# Fitting a minibinder to ribosomal protein uS8

The site on bacterial small ribosomal subunit protein uS8 posed a mixed chemical problem. Nonpolar side chains, which favor burial, lay beside charged ones, which are costly to take out of water without a partner. A 72-residue helical minibinder had to accommodate both. All structures and binding effects described here were computed, not measured, and may be mistaken.

Target sequence: MSMQDPIADMLTRIRNGQAANKAAVTMPSSKLKVAIANVLKEEGFIEDFKVEGDTKPELELTLKYFQGKSCCRKHSACQPPRSAHL

Starting binder: SFEEIEAEFVRRMSRRTGFSRRQARRIFRGLAEVVVLDLGYNVDAAEFLRSNPAARRRMARVARRIVEAAAQ

In silico complex, binder last:
Amino acid sequence: MSMQDPIADMLTRIRNGQAANKAAVTMPSSKLKVAIANVLKEEGFIEDFKVEGDTKPELELTLKYFQGKSCCRKHSACQPPRSAHL
Amino acid sequence: SFEEIEAEFVRRMSRRTGFSRRQARRIFRGLAEVVVLDLGYNVDAAEFLRSNPAARRRMARVARRIVEAAAQ
Repeated sequence: MSMQDPIADMLTRIRNGQAANKAAVTMPSSKLKVAIANVLKEEGFIEDFKVEGDTKPELELTLKYFQGKSCCRKHSACQPPRSAHL
Repeated sequence: SFEEIEAEFVRRMSRRTGFSRRQARRIFRGLAEVVVLDLGYNVDAAEFLRSNPAARRRMARVARRIVEAAAQ
């Protein structure tokens, strides 16, 4: 069980959601997750976040993509720019 | 360096949250994956950050901000 790694789980959900071209991902909310979501939004890695629910709040992150839709970065049909070379 | 940034995050995050060093390291590596994916590269995140100073600086800023946010 990955309950000892709730933040690592959050980050994996973001990565997996981006790879699957999801509009958003959800997870149980916590103060630390909200703090991280805010940093990611301010740094431009996600579009937005919100918390819904009172008794068991859920955190929803709206995912961000280049030009409205990301290529699958891990799929060979989508090739990265060559600027990765120094 | 990448190793220095990772070590600093692990040390500070563990201290502020009580997470184990192993957990803090997993969080750092997950953050690196998110950062590198946003930059449009389909490569190993740690390898990319070791060779790309600009990406490394952005990763360091993100990591610092998360540690600071976790302290609140």

At the start, binder helix 2 lay across target Ile7, Leu11, Ile14 and Phe45, while helix 4 met target Ile36, Val39 and Phe45 and the acidic pair Glu42 and Glu43. Each trial made one or two swaps in the running best, initially this starting binder.

## Helix 2 and its flanking loops

Trial 1, V34I with V35M, left the ranking about the same. In helix 2, Val34 had touched target Ile14, and isoleucine also reached target Leu11 and Phe45. Methionine at 35 kept valine's contact with target Phe45. The extra nonpolar bulk brought no evident benefit, and neither swap was kept.

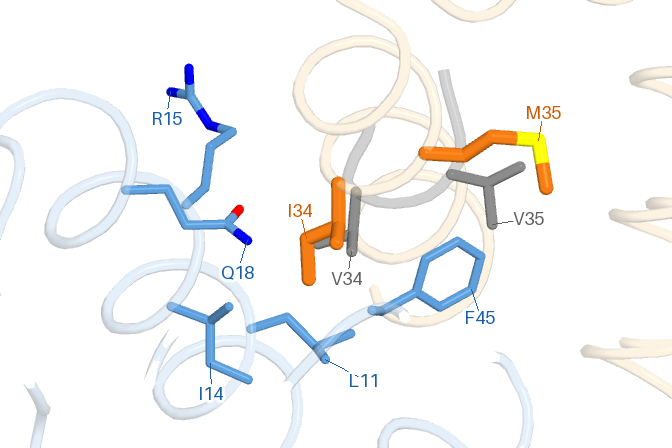
V34I and V35M near target Leu11, Ile14 and Phe45, with old side chains gray, new ones orange and target residues blue. These views use one predicted model apiece and draw its polar contacts as dashes; only those that persist from model to model count as bonds in the text.

Trial 2 paired N42H with F48N and was predicted to be tolerated, leaving the running best unchanged. Histidine lost the contact that loop residue Asn42 had made with target Arg73, while binder Asp38 gained one with target Phe66. Position 48, in helix 3, had no lasting target contact in either form.

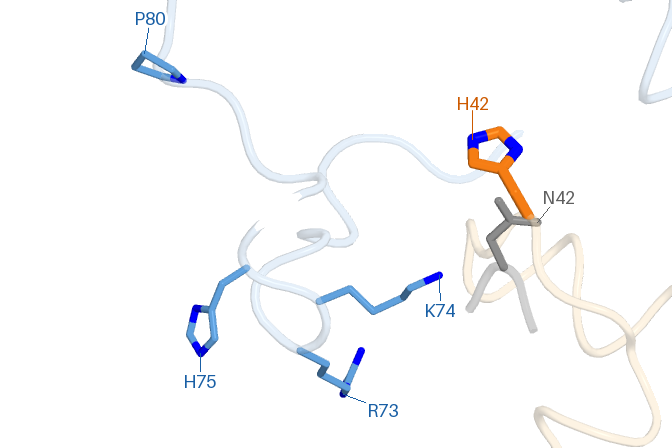
N42H near target Arg73, Lys74 and His75.

Trial 3, F19K with G30L, ranked better and became the running best. Loop residue Phe19 had rested against target Ile7 and Leu32; lysine instead formed a salt bridge with target Asp5. In helix 2, Gly30 had only grazed target Leu11, whereas leucine covered target Ala8 and Leu11. The binder shifted, and its Gln23 and Arg26 lost interactions with target Asp5. The new charge pair, the added nonpolar burial or both could have helped.

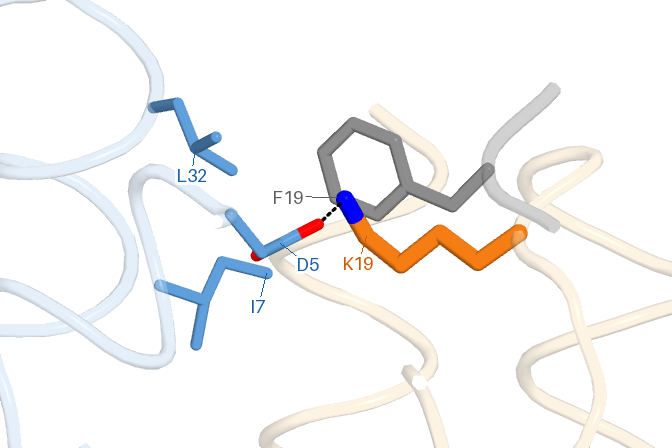
F19K near target Asp5, Ile7 and Leu32.

Trial 4 combined L31I and D38I, scored level with the running best and was set aside. Position 31 still touched target Leu11. Isoleucine at 38 kept aspartate's contact with target Phe45 and added target Gln18 and Phe66, but binder Ile66 lost target Val39. The gains and the loss may have offset each other.

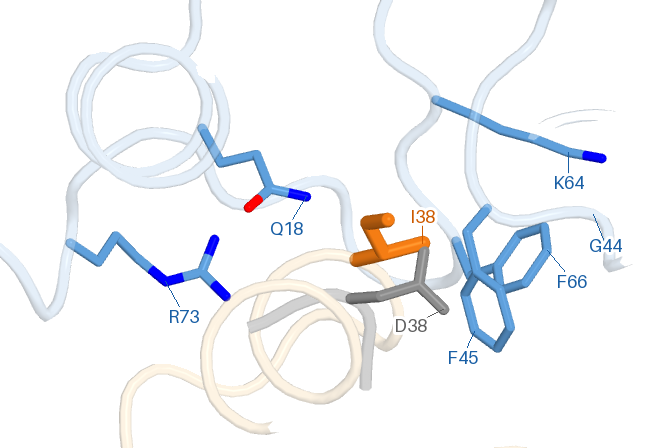
D38I near target Gln18, Phe45 and Phe66.

## Around target Asp5 and Glu43

In trial 5, K19L with V62R ranked far worse and was discarded. Leucine gave up Lys19's salt bridge to target Asp5 and scarcely reached target Gln4. In helix 4, arginine retained Val62's contacts with target Glu43 and Phe45 and added a salt bridge to that glutamate. However, binder Arg58 lost its hydrogen bond to the target Glu43 backbone and its contact with target Phe45. Another arginine may have crowded an already positive face, although the lost lysine was an equally plausible cause.

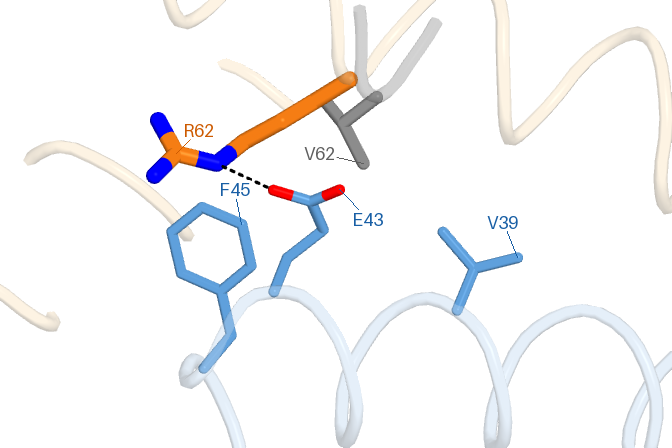
V62R near target Val39, Glu43 and Phe45.

## The middle and end of helix 2

Trial 6, L37F with L39M, gave a better predicted binder, and both swaps were carried forward. Leu37 had touched target Gln18; phenylalanine also reached target Tyr65, a suitable partner for an aromatic ring. Position 39 went from brushing target Phe66 to having no stable contact. Elsewhere, binder Leu30 gained target Arg15 and binder Asp38 left target Phe45. The ring was the more visible explanation, but its effect was not isolated.

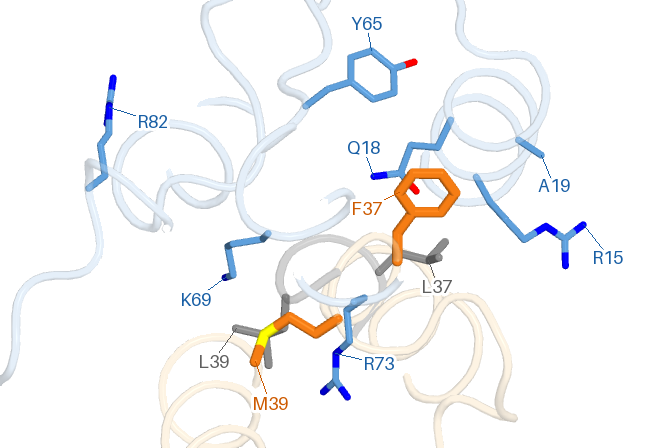
L37F and L39M near target Arg15, Gln18 and Tyr65.

Trial 7 introduced L30G and F37I, which scored below the running best and were dropped. Glycine removed Leu30's packing against target Ala8, Leu11 and Arg15. Isoleucine at 37 kept target Gln18 but exchanged target Tyr65 for Arg15, and the binder moved. Glycine also tends to destabilize helices, so both lost packing and added flexibility may have mattered.

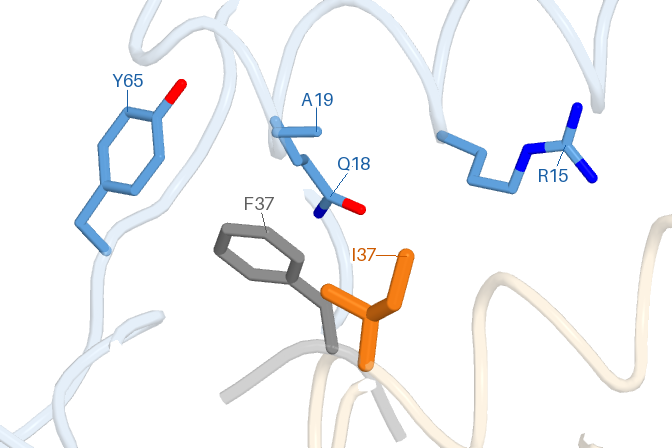
F37I near target Arg15, Gln18 and Tyr65.

## Across helices 2 and 4

With V34T and I66M, the trial 8 design was less likely to bind, by the model, and was not retained. Val34 had contacted target Ile14 and Arg15, with a backbone hydrogen bond to target Gln18. Threonine, similar in shape but polar, met target Phe45 instead. Methionine at 66 kept target Ile36 but lost target Val39. The binder shifted and its Leu30, Leu31 and Glu33 each lost packing, suggesting a disturbance that spread along helix 2.

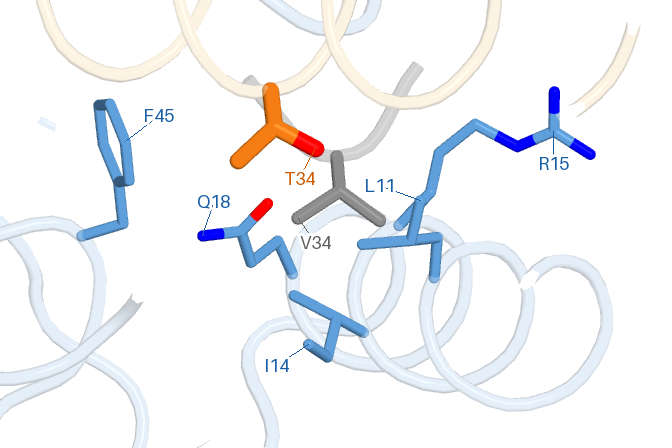
V34T near target Ile14, Arg15, Gln18 and Phe45.

Trial 9, R61I alone, made little difference to the ranking and was not adopted. In helix 4, Arg61 had formed a salt bridge with target Glu43, which isoleucine hardly reached. That bridge appeared dispensable, perhaps because binder Arg65 also paired with the same glutamate.

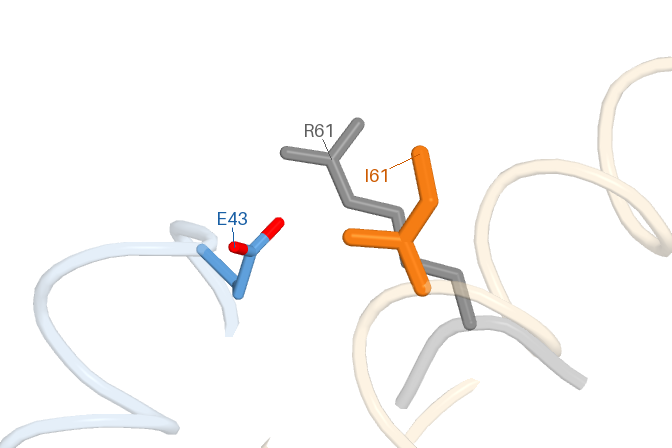
R61I beside target Glu43.

In trial 10, F37A with D38N was predicted to be tolerated, and the running best stood. Alanine lost the ring's contact with target Tyr65 and only skimmed target Gln18. Asp38 had hydrogen-bonded to the backbone of target Phe66; in a shifted pose, asparagine bonded to the backbones of target Phe45 and Lys64 and lay against that phenylalanine. Its amide, able to both donate and accept hydrogen bonds, may have compensated for the missing ring.

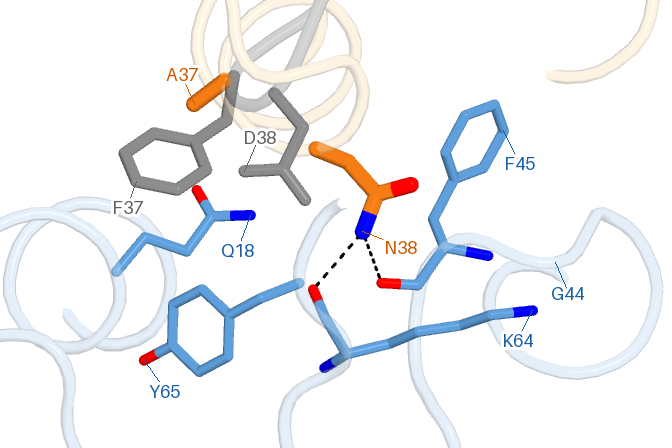
F37A and D38N near target Gln18, Phe45, Lys64 and Tyr65, with the old binder laid onto the new pose.

## Facing target Ala8, Leu11 and Arg15

Trial 11, L30Q with V34L, ranked worse and was rejected. Glutamine kept Leu30's contacts with target Ala8 and Leu11 and hydrogen-bonded to target Thr12, but lost target Arg15. Leucine at 34 traded target Ile14 for Phe45 and lost the backbone bond to target Gln18. As the binder moved, its Glu33 lost a salt bridge to target Arg15 and its Phe37 left target Tyr65. The new hydrogen bond apparently could not repay these losses.

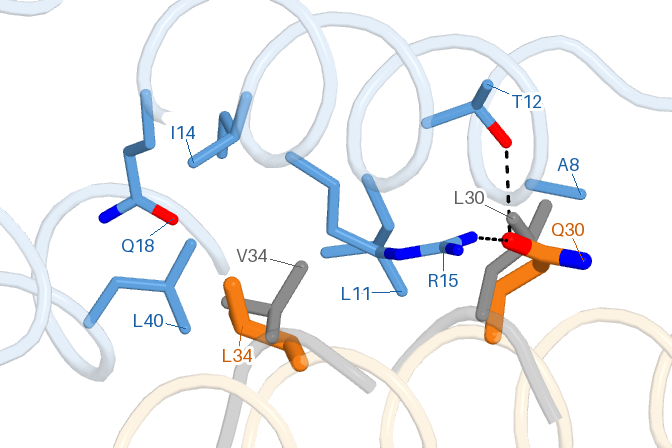
L30Q and V34L near target Leu11, Thr12, Ile14 and Arg15.

L30Y and F37W produced a poorer predicted binder in trial 12, so neither stayed. Tyrosine at 30 reached target Met3 in place of Arg15, and tryptophan at 37 met target Ala19 in place of Tyr65. Binder Val34 also lost target Arg15. The larger rings seemed to redirect the packing without improving the fit.

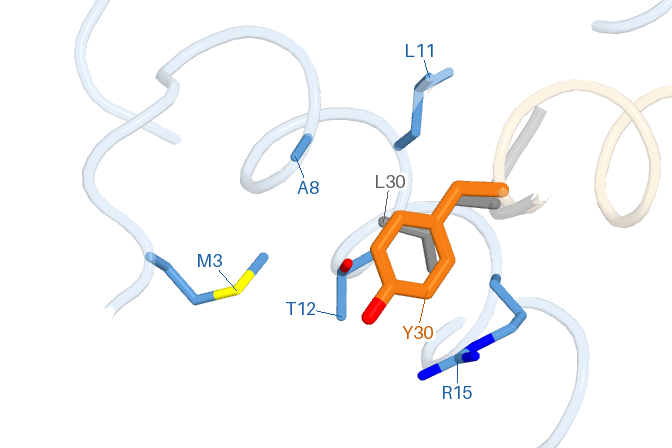
L30Y near target Met3, Ala8, Leu11 and Arg15.

Trial 13, R26M with R61K, ranked alongside the running best without replacing it. In helix 2, Arg26 had sat near the like charge of target Arg15; methionine removed that pairing and touched target Ala8. Lysine at 61 preserved the salt bridge to target Glu43. Any repulsion relieved was probably minor.

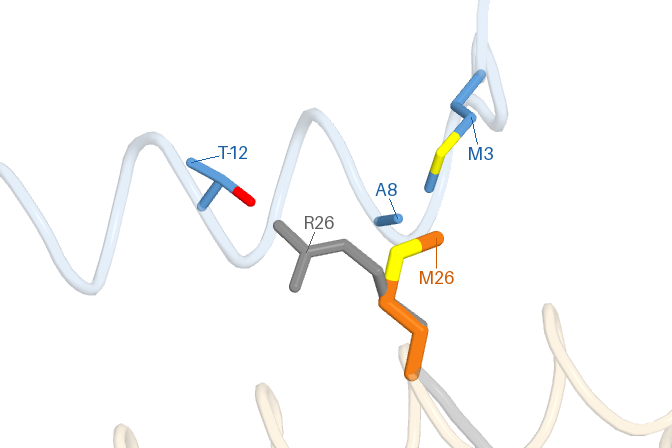
R26M near target Met3, Ala8 and Thr12.

## Helix 4 beside target Val39

In trial 14, R65F with I66W was predicted to be severely damaging, and both swaps were dropped. Arg65 had formed salt bridges with target Glu42 and Glu43, while Ile66 had fitted against target Ile36 and Val39. The altered binder could not be placed reliably, so its contacts were unknown. Lost charge pairing and excessive aromatic bulk were both reasonable suspects.

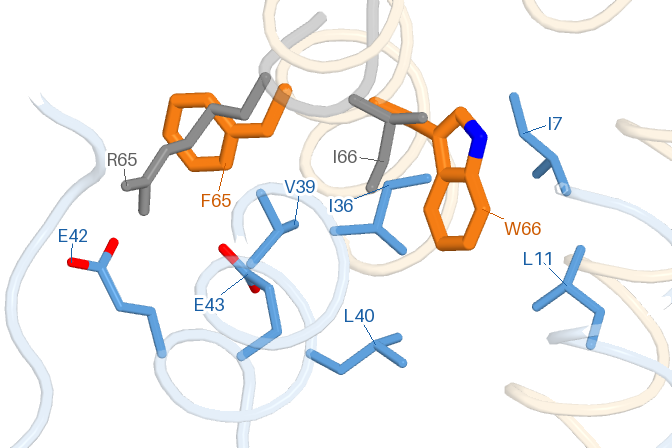
R65F and I66W with target Ile36, Val39, Glu42 and Glu43.

## Toward the ends of the helices

Trial 15, the single swap D38P, scored above the running best and replaced it. Aspartate's hydrogen bond to the target Phe66 backbone gave way to proline packing against target Phe45 and Lys64. Binder Val34, Met39 and Tyr41 gained contacts with target Leu11, Phe45 and Phe66, respectively, although some packing on target Asp5 and Glu42 disappeared. Proline usually disrupts helices, but near the end of helix 2 its rigid ring may have helped position its neighbors.

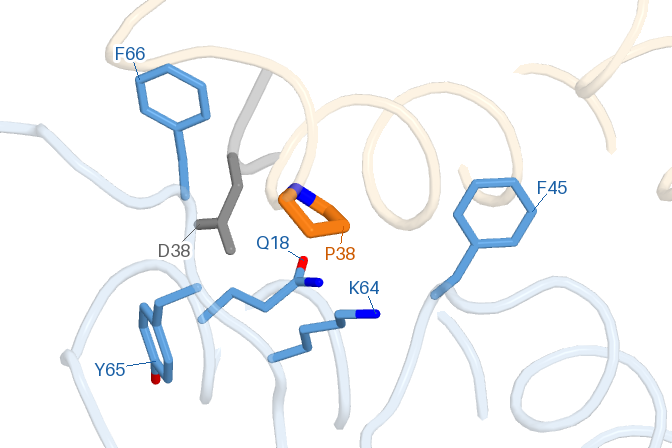
D38P near target Phe45, Lys64 and Phe66, with the old binder laid onto the new pose.

Trial 16 combined R26M with I27T, ranked worse and was not kept. Position 26 made only glancing contact before and after. Ile27 had covered target Ile7 and Ala8; threonine kept the former and hydrogen-bonded to target Asp5, while binder Ile66 lost target Val39. Because R26M had been tolerated in trial 13, suspicion fell on the smaller, more polar residue at 27, though the two backgrounds differed.

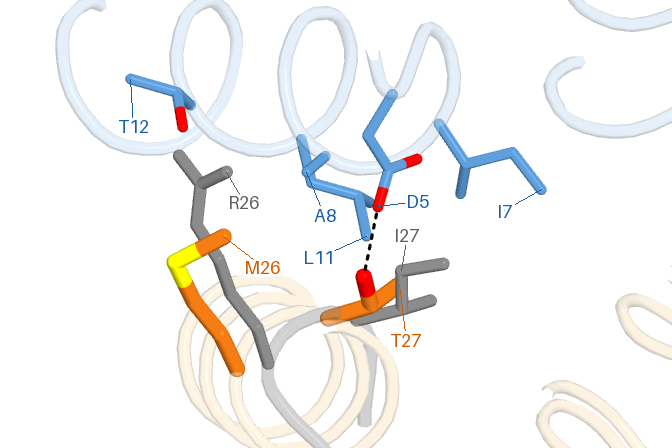
R26M and I27T near target Asp5, Ile7 and Ala8.

In trial 17, F37A with M39A made binding less likely, by the model, and the running best stood. Ala37 retained target Gln18 but lost target Tyr65, and Ala39 lost methionine's contact with target Phe45. Binder Pro38 also moved from target Phe45 and Lys64 to Phe66. F37A had been tolerated beside Asn38 and Met39, so the cost may have come from trimming position 39, or from losing the ring among different neighbors.

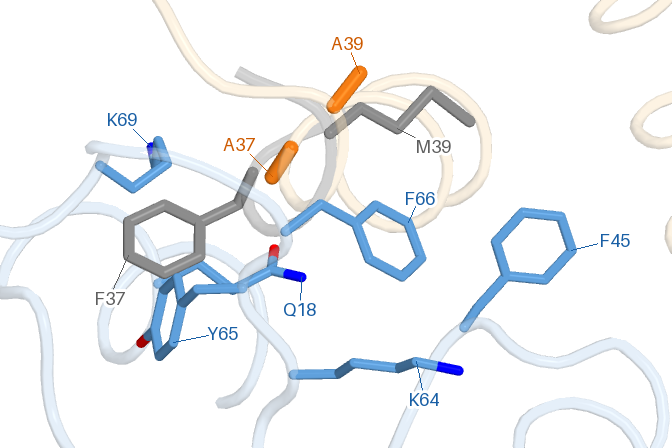
F37A and M39A near target Gln18, Phe45, Tyr65 and Phe66.

Trial 18, I66V, scored about the same and was not carried forward. The shorter side chain in helix 4 no longer held steady contact with target Ile36 or Val39, suggesting that this packing contributed little in this design.

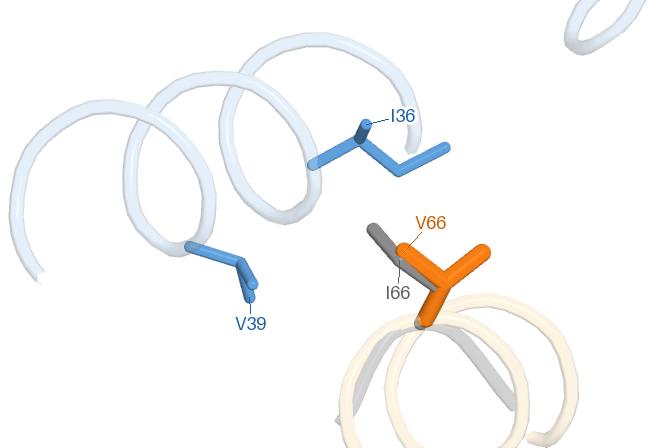
I66V near target Ile36 and Val39.

## The whole interface

The best design overall came from trial 15 and carried F19K, G30L, L37F, D38P and L39M. It ranked far better than the start, and its interface was predicted with confidence.

Final binder: SFEEIEAEFVRRMSRRTGKSRRQARRIFRLLAEVVVFPMGYNVDAAEFLRSNPAARRRMARVARRIVEAAAQ

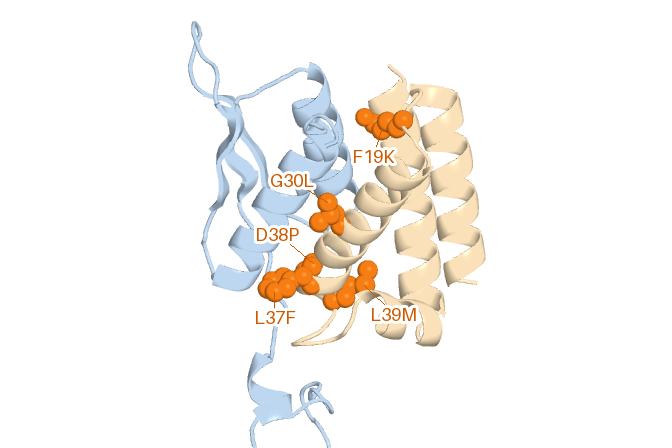
The final complex, with the target pale blue, the binder pale orange and the side chains changed by F19K, G30L, L37F, D38P and L39M as orange spheres.

The predictions favored a stripe of modestly sized aliphatic side chains, binder Ile27, Leu30, Leu31 and Val34, along the target helix spanning Ile7 to Arg15. Beyond it, they favored binder Phe37 near target Tyr65, and binder Pro38 and Met39 against target Phe45. Of the retained swaps, only D38P showed its advantage alone. Around this nonpolar center, the preferred design paired opposite charges: binder Lys19 with target Asp5, binder Glu33 with target Arg15, and binder Arg65 with target Glu42 and Glu43. Binder position 61 was permissive, and 66 accepted a smaller side chain.

With the caution that these swaps came in pairs, the predictions argued against threonine at binder positions 27 or 34, glycine, glutamine or tyrosine at 30, and trimming 37 and 39 together. They most strongly disfavored replacing Lys19 while adding arginine at 62, and placing large aromatic rings at 65 and 66.